# A nanobody against a Limosilactobacillus LytTR family protein

The target is a LytTR family transcriptional regulator DNA-binding domain-containing protein from Limosilactobacillus.

Target sequence: MNVNFSNILYISTTKFPHKLKIVTSNGQGEFSGDIKTIEQNYPLFFKASQSSLINLQNVETINTKKRLIKFSNNDYLKYSRSRSKELNNLYKSSQ

Starting nanobody (both chains are numbered sequentially): QVQLQESGGGLVQAGGSLRLSCAASGSTLSSYLMGWYRQAPGKQRELVAHSNSNGPTVYADSVKGRFTISRDNAKNTVYLQMNSLKPEDTAVYYCNAISDDLFDDNDHYWGQGTQVTVSS

Here is the predicted structure of the unmutated complex.
Amino acid sequence: MNVNFSNILYISTTKFPHKLKIVTSNGQGEFSGDIKTIEQNYPLFFKASQSSLINLQNVETINTKKRLIKFSNNDYLKYSRSRSKELNNLYKSSQ
Amino acid sequence: QVQLQESGGGLVQAGGSLRLSCAASGSTLSSYLMGWYRQAPGKQRELVAHSNSNGPTVYADSVKGRFTISRDNAKNTVYLQMNSLKPEDTAVYYCNAISDDLFDDNDHYWGQGTQVTVSS
């Protein structure tokens, strides 16, 4: 699978073990993998929760009260409380 | 295929500074996400810093505020400025390039490494 980084919005777990969902600006797909392995090999992603990696370049807004990330395709992901400070710092610096 | 060559390592006293360079050839750095890793004796290779073209730079917690990654696209070179060095920073430092077309079988490229030794 070959996906340009700038097109990736997020990668998340699915209902099936070891199967990940990847969402891009052009569509979505599924592939075999684990969040931990992807995080280790691709430090360019931000780990928003145990179940998700995001591309900060493609975050449209962040709702800090609900801990929701909105992407350019109008999808939403919830981020964990422990990630709030780092996410907000990194997002503000990328603006 | 990009080729990477590190330089600038050496012996330095604790509290000192070094600047590592990673010269790229065979391709331009503009197509790559560049970073630095290190491996101390008996330990696994660990991330030090990684940058992308339009996103925030990532630093290991152990080097935040002391190390700075930068690039000079005209010289096709990536740098790691290392300040306030500690004996714990002693390692072989590796330059890494990740193709921005991810999840290919060969989307990671490595240099040969440069030794950094910090004496107390």

All structures and changes in binding described here are computed predictions, not measurements.

## CDR3 and CDR1 near the target's Phe5

Q: Good or bad for predicted binding: the nanobody swap Leu102→Ile?

A: Neither, so the starting design stays. Both residues make a backbone-to-backbone hydrogen bond with the target's Val3 and lie against its Phe5, Tyr42 and Phe45. Isoleucine gives up target Leu44 and reaches Ile8 instead, apparently an even trade of hydrophobic contacts in CDR3.

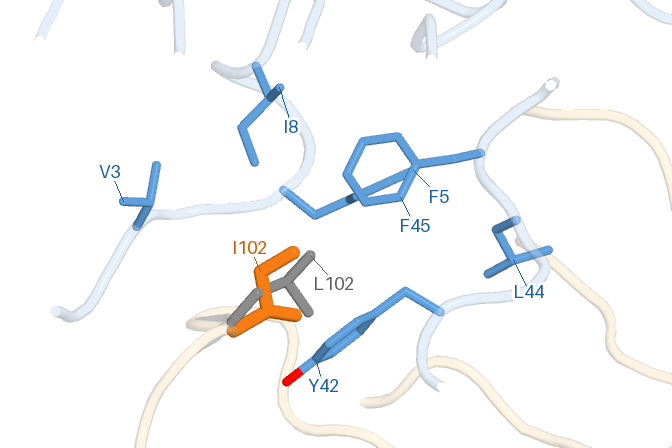
Leu102→Ile, with the old side chain in gray, the new one in orange and target residues, including Val3, Phe5, Ile8 and Leu44, in blue. Throughout, dashed lines are the polar contacts of just the one model drawn; the discussion ignores those that don't recur across predictions.

Q: Does Leu33→Asp leave predicted binding intact?

A: No, it impairs it severely and is dropped. Leu33, in CDR1, rests on the target's Phe5 and Leu44. The variant cannot be placed reliably, but a likely cause is the cost of stripping water from a charged group beside these oily side chains.

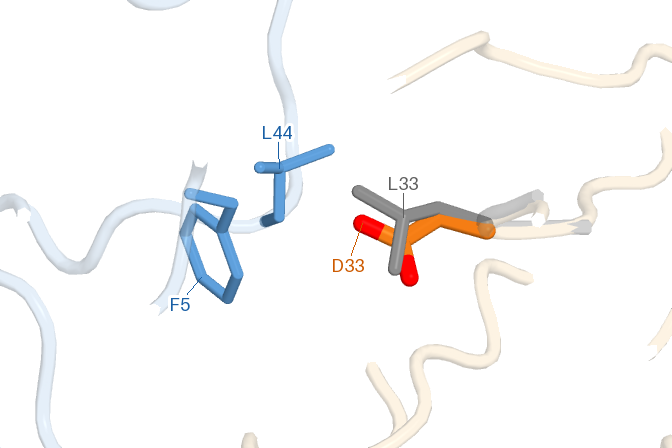
Leu33→Asp, laid onto the earlier design's pose, with target Phe5 and Leu44.

## CDR2 and its partners

Q: Does Asn52→Pro/Asn54→Ser sacrifice predicted binding strength?

A: Yes, a great deal, and neither swap is kept. In CDR2, Asn52 only grazes the target's Leu44, while Asn54 lies against its Gln57. No dependable pose emerges for the variant. Proline may distort the loop, or the shorter serine may lose its contact, but this trial cannot separate the two.

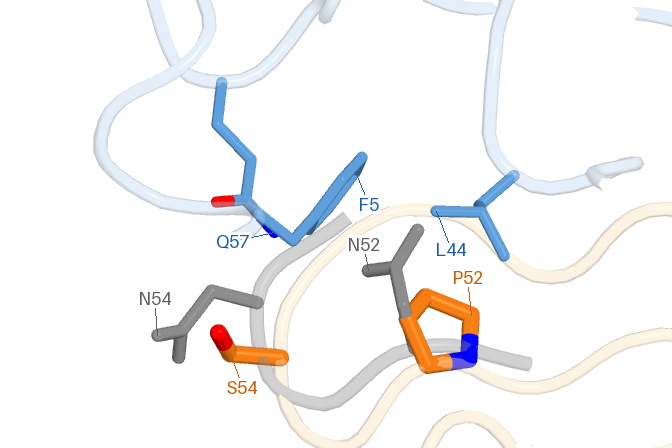
Asn52→Pro/Asn54→Ser, laid onto the earlier design's pose, with target Phe5, Leu44 and Gln57.

Q: Good or bad for predicted binding: His50→Ile/Asp104→Tyr?

A: Bad, and the starting design remains the best so far. His50 in CDR2 sits against the target's Pro43, and Asp104 in CDR3 just brushes its Met1 and Asn2. One swap replaces a flat ring with a branched chain and the other adds bulk. With the new pose uncertain, either could be responsible.

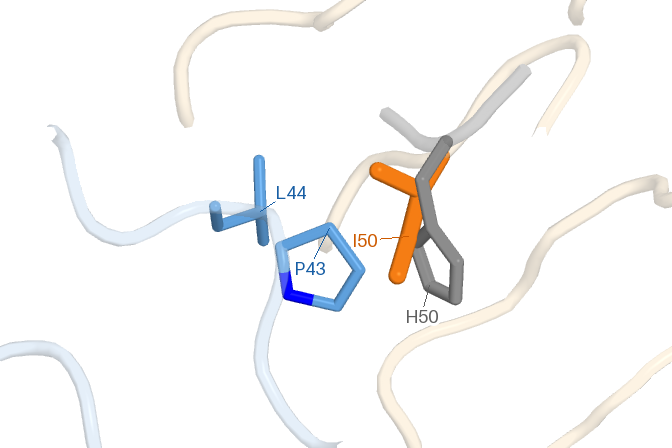
His50→Ile, with target Pro43 and Leu44.

## Back at the target's Phe5

Q: Does Leu33→Tyr/Leu102→Ile leave predicted binding intact?

A: Yes, and it improves it, so both swaps enter the best design so far. Tyr33 meets the same target residues as leucine, Phe5 and Leu44, while Ile102 again trades target Leu44 for Ile8. Since Leu102→Ile alone made little difference, the gain probably comes from tyrosine, alone or in concert with it. Its broad ring may cover this hydrophobic patch more fully.

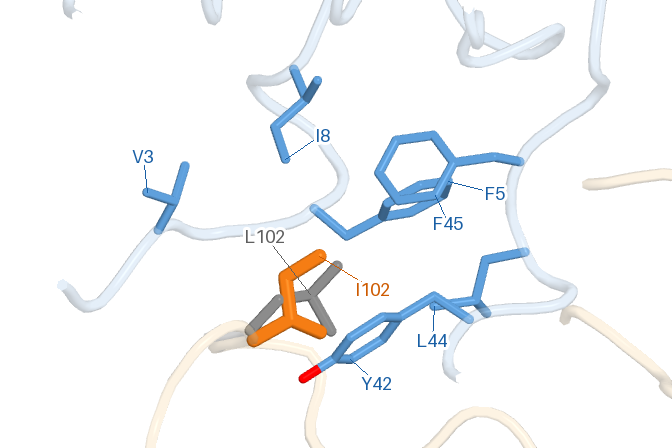
Leu102→Ile, with target Val3, Phe5, Ile8, Tyr42, Leu44 and Phe45.

## CDR3 around the target's Tyr42

Q: Does Phe103→Tyr sacrifice predicted binding strength?

A: Yes, heavily, so Phe103 stays. This CDR3 ring nestles among the target's Met1, Val3, Ile11, Ile38, Tyr42 and Phe45. Tyrosine adds only a hydroxyl, yet the variant has no trustworthy pose. The pocket probably offers that group neither room nor a hydrogen-bonding partner.

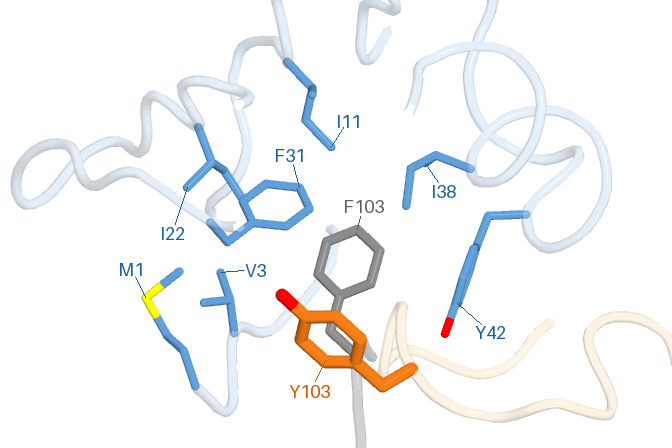
Phe103→Tyr, with target Met1, Val3, Ile11, Ile22, Phe31, Ile38 and Tyr42.

Q: Good or bad for predicted binding: Phe103→His?

A: Very bad, and it is discarded. Histidine keeps a flat ring, but a smaller and more polar one, and its placement is unresolved. It would presumably fill less of the same hydrophobic pocket while burying nitrogens that prefer water.

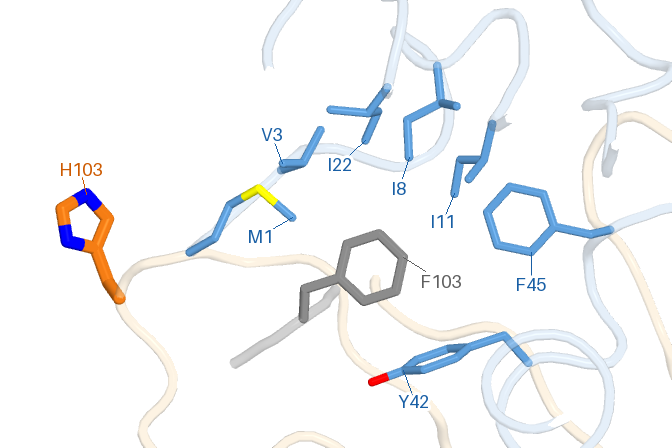
Phe103→His, laid onto the earlier design's pose, with target residues including Val3, Ile11, Tyr42 and Phe45.

Q: Does Asp107→Ser/His108→Asn leave predicted binding intact?

A: No, it impairs it severely, and both swaps are dropped. These CDR3 residues both lean on the target's Tyr42. Asp107 also hydrogen-bonds to that tyrosine, and His108 to the backbone of target Asn41. The smaller replacements may cover Tyr42 less well, but no reliable pose shows this, and the blame cannot yet be divided.

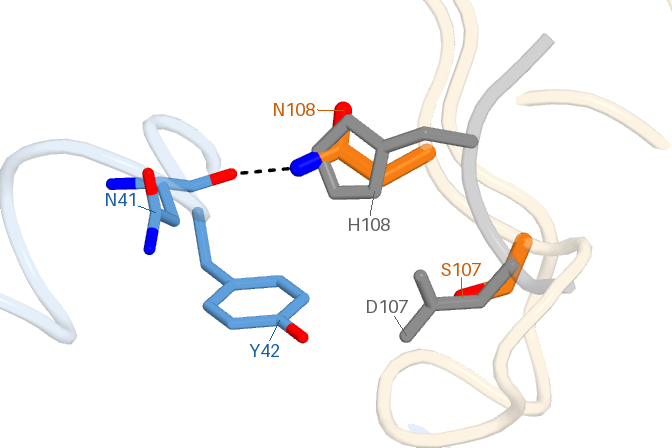
Asp107→Ser/His108→Asn, with target Asn41 and Tyr42.

Q: Does Phe103→Trp sacrifice predicted binding strength?

A: Yes, again by a wide margin, and phenylalanine is retained. Tryptophan is aromatic and largely hydrophobic, but the variant finds no convincing pose. Its double ring is probably too large for the space among the target's Val3, Ile11, Ile38 and Tyr42, which suggests that shape matters here as well as hydrophobicity.

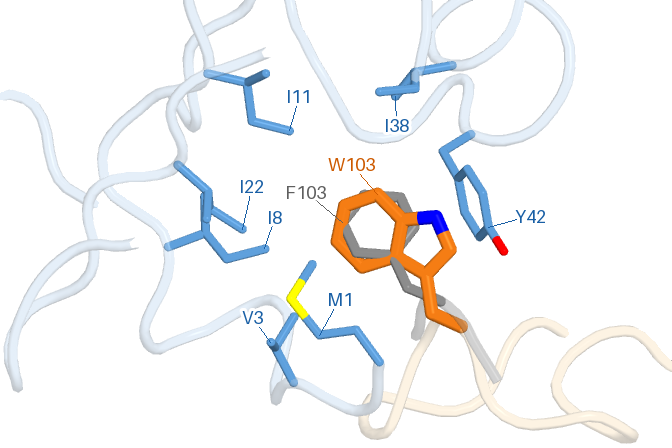
Phe103→Trp, with target Met1, Val3, Ile8, Ile11, Ile22, Ile38 and Tyr42.

## CDR3 along the target's N-terminus

Q: Good or bad for predicted binding: Asp101→Leu/His108→Asp?

A: Very bad, so neither is carried forward. Asp101 hydrogen-bonds to the target's Asn4, which a leucine side chain cannot do. At position 108, a short acid replaces the ring that touches target Tyr42 and bonds to the Asn41 backbone. The variant's pose is unreliable, and either change could account for the loss.

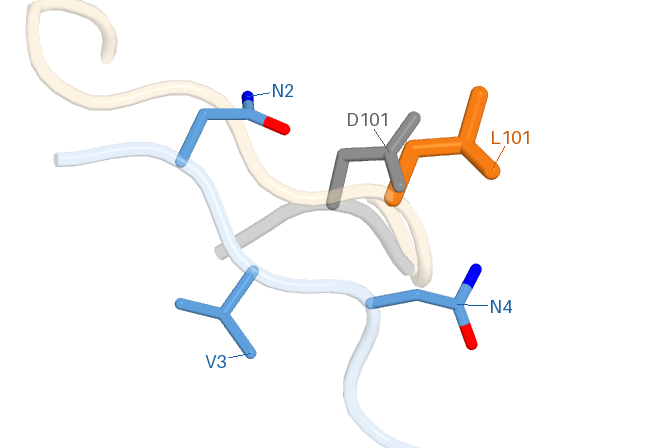
Asp101→Leu, laid onto the earlier design's pose, with target Asn2, Val3 and Asn4.

Q: Does Phe103→Ser/Asp104→Thr leave predicted binding intact?

A: No, it impairs it greatly, and the pair is rejected. Serine would leave the target's hydrophobic pocket mostly empty, while threonine replaces an aspartate that hydrogen-bonds to target Asn2. No firm pose is found. The earlier swaps at 103 make serine the likelier cause, though threonine is not tested alone.

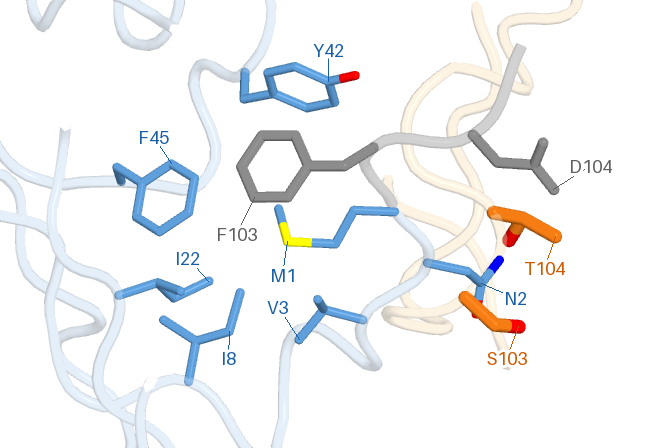
Phe103→Ser/Asp104→Thr, laid onto the earlier design's pose, with target residues including Asn2, Val3, Tyr42 and Phe45.

Q: Does Asp104→Val sacrifice predicted binding strength?

A: No, strength improves, and Val104 joins the best design so far. The hydrogen bond to the target's Asn2 gives way to simple packing against it. Nearby, the nanobody's Asp100 gains contact with target Asn4 and hydrogen bonds to Ser6, including its backbone, while Ile102 loses target Ile8.

An exposed hydrogen bond competes with water and may be worth little. Valine's branched side chain may also help the loop settle along the target's N-terminal stretch.

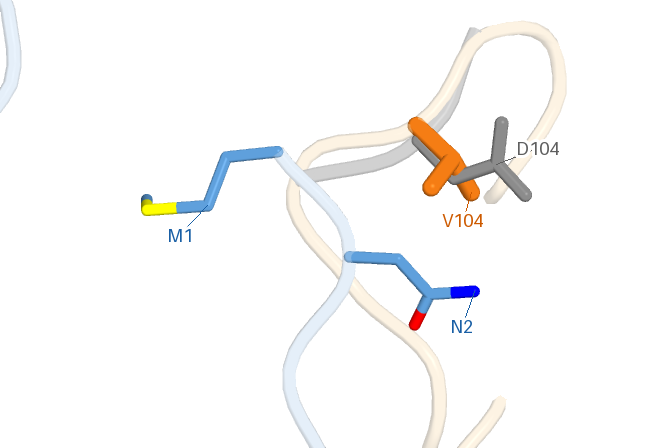
Asp104→Val, with target Met1 and Asn2.

## Across the CDR3 loop

Q: Good or bad for predicted binding: Asp107→Ser on its own?

A: Very bad, so Asp107 stays. Serine still hydrogen-bonds to the target's Tyr42 but no longer rests against it. The nanobody's Ile98 picks up contact with Tyr42, while His50 loses target Leu44 and Asp100 loses a hydrogen bond to target Asn4. Keeping the bond to Tyr42 is apparently not enough: aspartate's size or charge may also help position the loop.

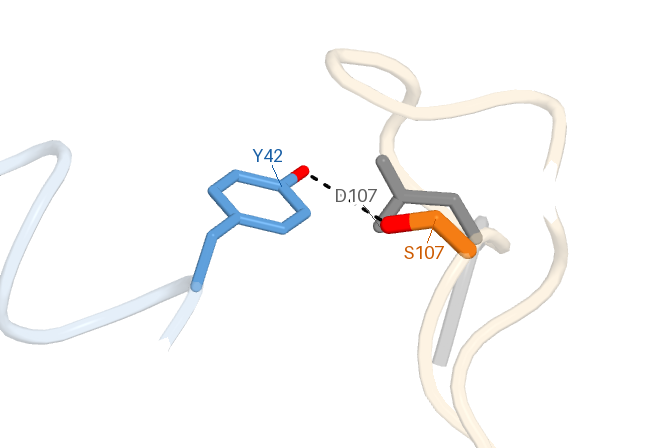
Asp107→Ser, with target Tyr42.

Q: Does Asp105→Glu leave predicted binding intact?

A: Yes, essentially untouched, and the best design so far keeps Asp105. Neither residue makes lasting contact with the target. Lengthening such a side chain while keeping its charge would be expected to matter little.

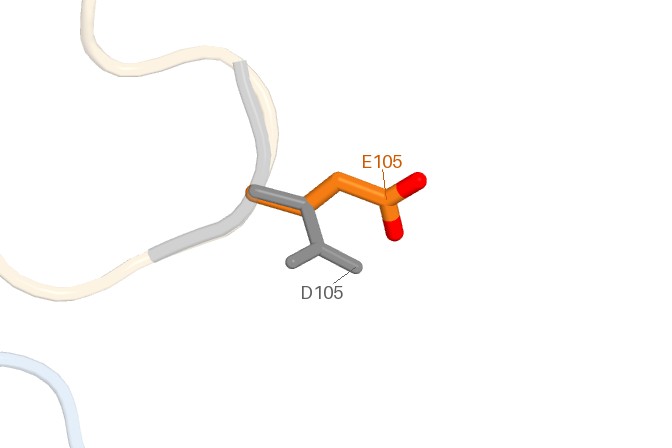
Asp105→Glu, with no target residue close enough to be drawn.

Q: Does Asp101→Gln/Asp107→Ser sacrifice predicted binding strength?

A: No, strength is about preserved, but without a gain the pair is not adopted. Asp101 by now only skims the target's Asn2, Val3 and Asn4, whereas the longer, neutral glutamine lies against Asn2 and hydrogen-bonds to it. Ser107 again keeps its bond to target Tyr42 but loses the packing, and the nanobody's His108 loses that tyrosine too. Because Asp107→Ser alone is so costly on this same design, Gln101 appears to compensate.

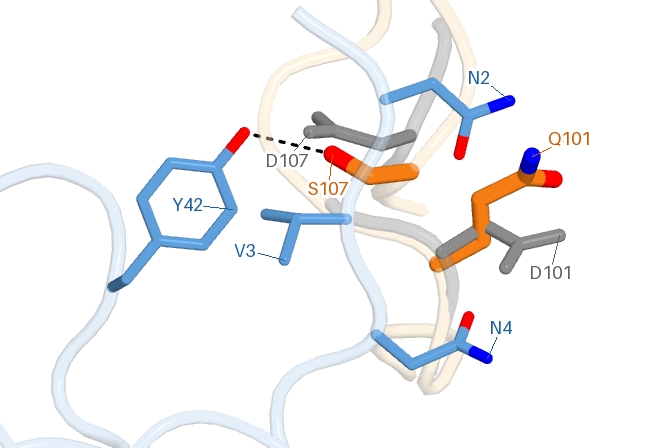
Asp101→Gln/Asp107→Ser, with target Asn2, Val3, Asn4 and Tyr42.

Q: Good or bad for predicted binding: Ile102→Val/Val104→Leu?

A: Very bad, and both are set aside. Val102 keeps the backbone bond to the target's Val3 and still touches Phe5 and Tyr42, but no longer reaches Phe45. Leu104 contacts target Asn2 as valine did, while the nanobody's Asp100 comes away from target Asn4. A gap left by the shorter residue at 102 is a plausible cause, but leucine may also disturb the loop.

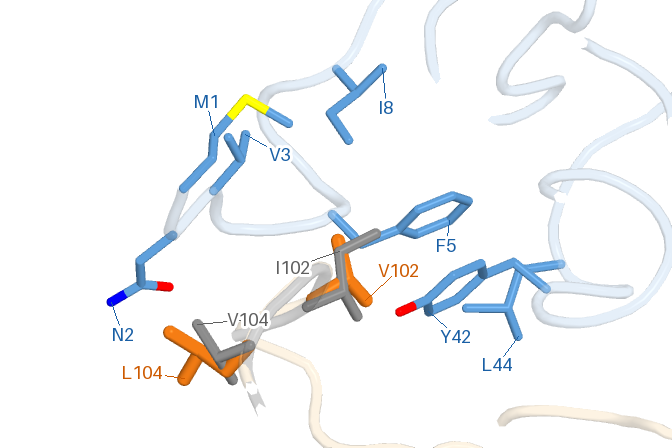
Ile102→Val/Val104→Leu, with target residues including Asn2, Val3, Phe5 and Tyr42.

## The target's C-terminus and CDR3

Q: Does Pro56→Lys/Asp101→Gln leave predicted binding intact?

A: Yes, and it improves it, so both swaps enter the best design so far. Pro56 in CDR2 touches the target's Leu56 and Leu90. Lysine instead stretches along target Gln95 and hydrogen-bonds to its backbone, a sensible match for a positive side chain at the end of the target sequence. Gln101 settles against target Asn4.

The surrounding contacts shift as well. The nanobody's Leu47 and His50 leave target Pro43 and its Tyr37 moves in, while Leu47 gains target Leu90 and Val58 gains target Ser93. Neither swap is tested alone, so the credit belongs to the pair.

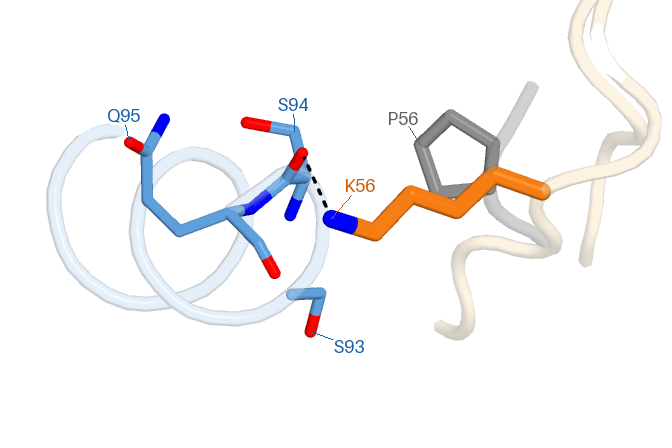
Pro56→Lys, with the old binder laid onto the new pose, beside target Ser93, Ser94 and Gln95.

Q: With Lys56 and Gln101 in place, does Asp107→Ser sacrifice predicted binding strength?

A: Yes, strength is sacrificed, though less than in the earlier trial of this swap alone, and Asp107 is kept. Serine once more holds the hydrogen bond to the target's Tyr42 without packing against it. The nanobody's Phe103 gains a backbone hydrogen bond to Tyr42, but Gln101 loses target Asn4. Even alongside glutamine, aspartate seems the better fit.

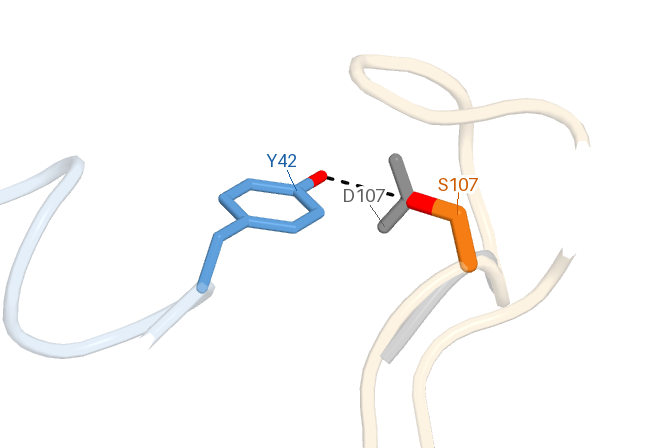
Asp107→Ser, with target Tyr42.

## What this target wants from a binder

The best design overall carries Leu33→Tyr/Pro56→Lys/Asp101→Gln/Leu102→Ile/Asp104→Val. It is predicted to bind far better than the start, and its interface is modelled with confidence.

Final nanobody: QVQLQESGGGLVQAGGSLRLSCAASGSTLSSYYMGWYRQAPGKQRELVAHSNSNGKTVYADSVKGRFTISRDNAKNTVYLQMNSLKPEDTAVYYCNAISDQIFVDNDHYWGQGTQVTVSS

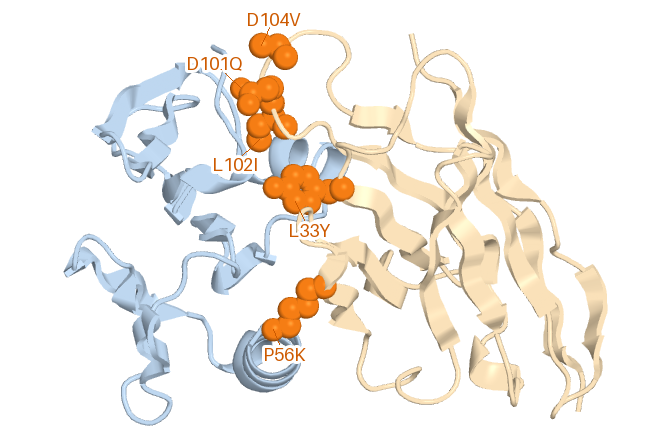
The final complex, with the target in pale blue, the binder in pale orange and side chains that differ from the start as orange spheres.

The predictions favor a CDR3 that pairs its backbone with the target's Val3 and Phe5, through nanobody positions 102 and 100, and places Phe103 in the hydrophobic pocket lined by target Val3, Ile11, Ile22, Ile38, Tyr42 and Phe45. Tyrosine, histidine and tryptophan each fare far worse there. Position 102 accepts leucine or isoleucine, while valine is suspect, though tried only in a pair.

Against the target's Tyr42, the predictions favor Asp107, which both bonds and packs, over serine. His108 is worth keeping too, although it is never changed alone. Over target Phe5 and Leu44, nanobody position 33 suits a large hydrophobic or aromatic side chain, with tyrosine favored and aspartate to be avoided.

At the rim, the modelled preference is for valine over aspartate at 104 and, as a pair, Gln101 beside the target's Asn4 and Lys56 reaching its Gln95. Position 105 takes either acid. The predictions leave most room for gains around these edges and at position 33, provided the close fit in the pocket and around target Tyr42 is preserved.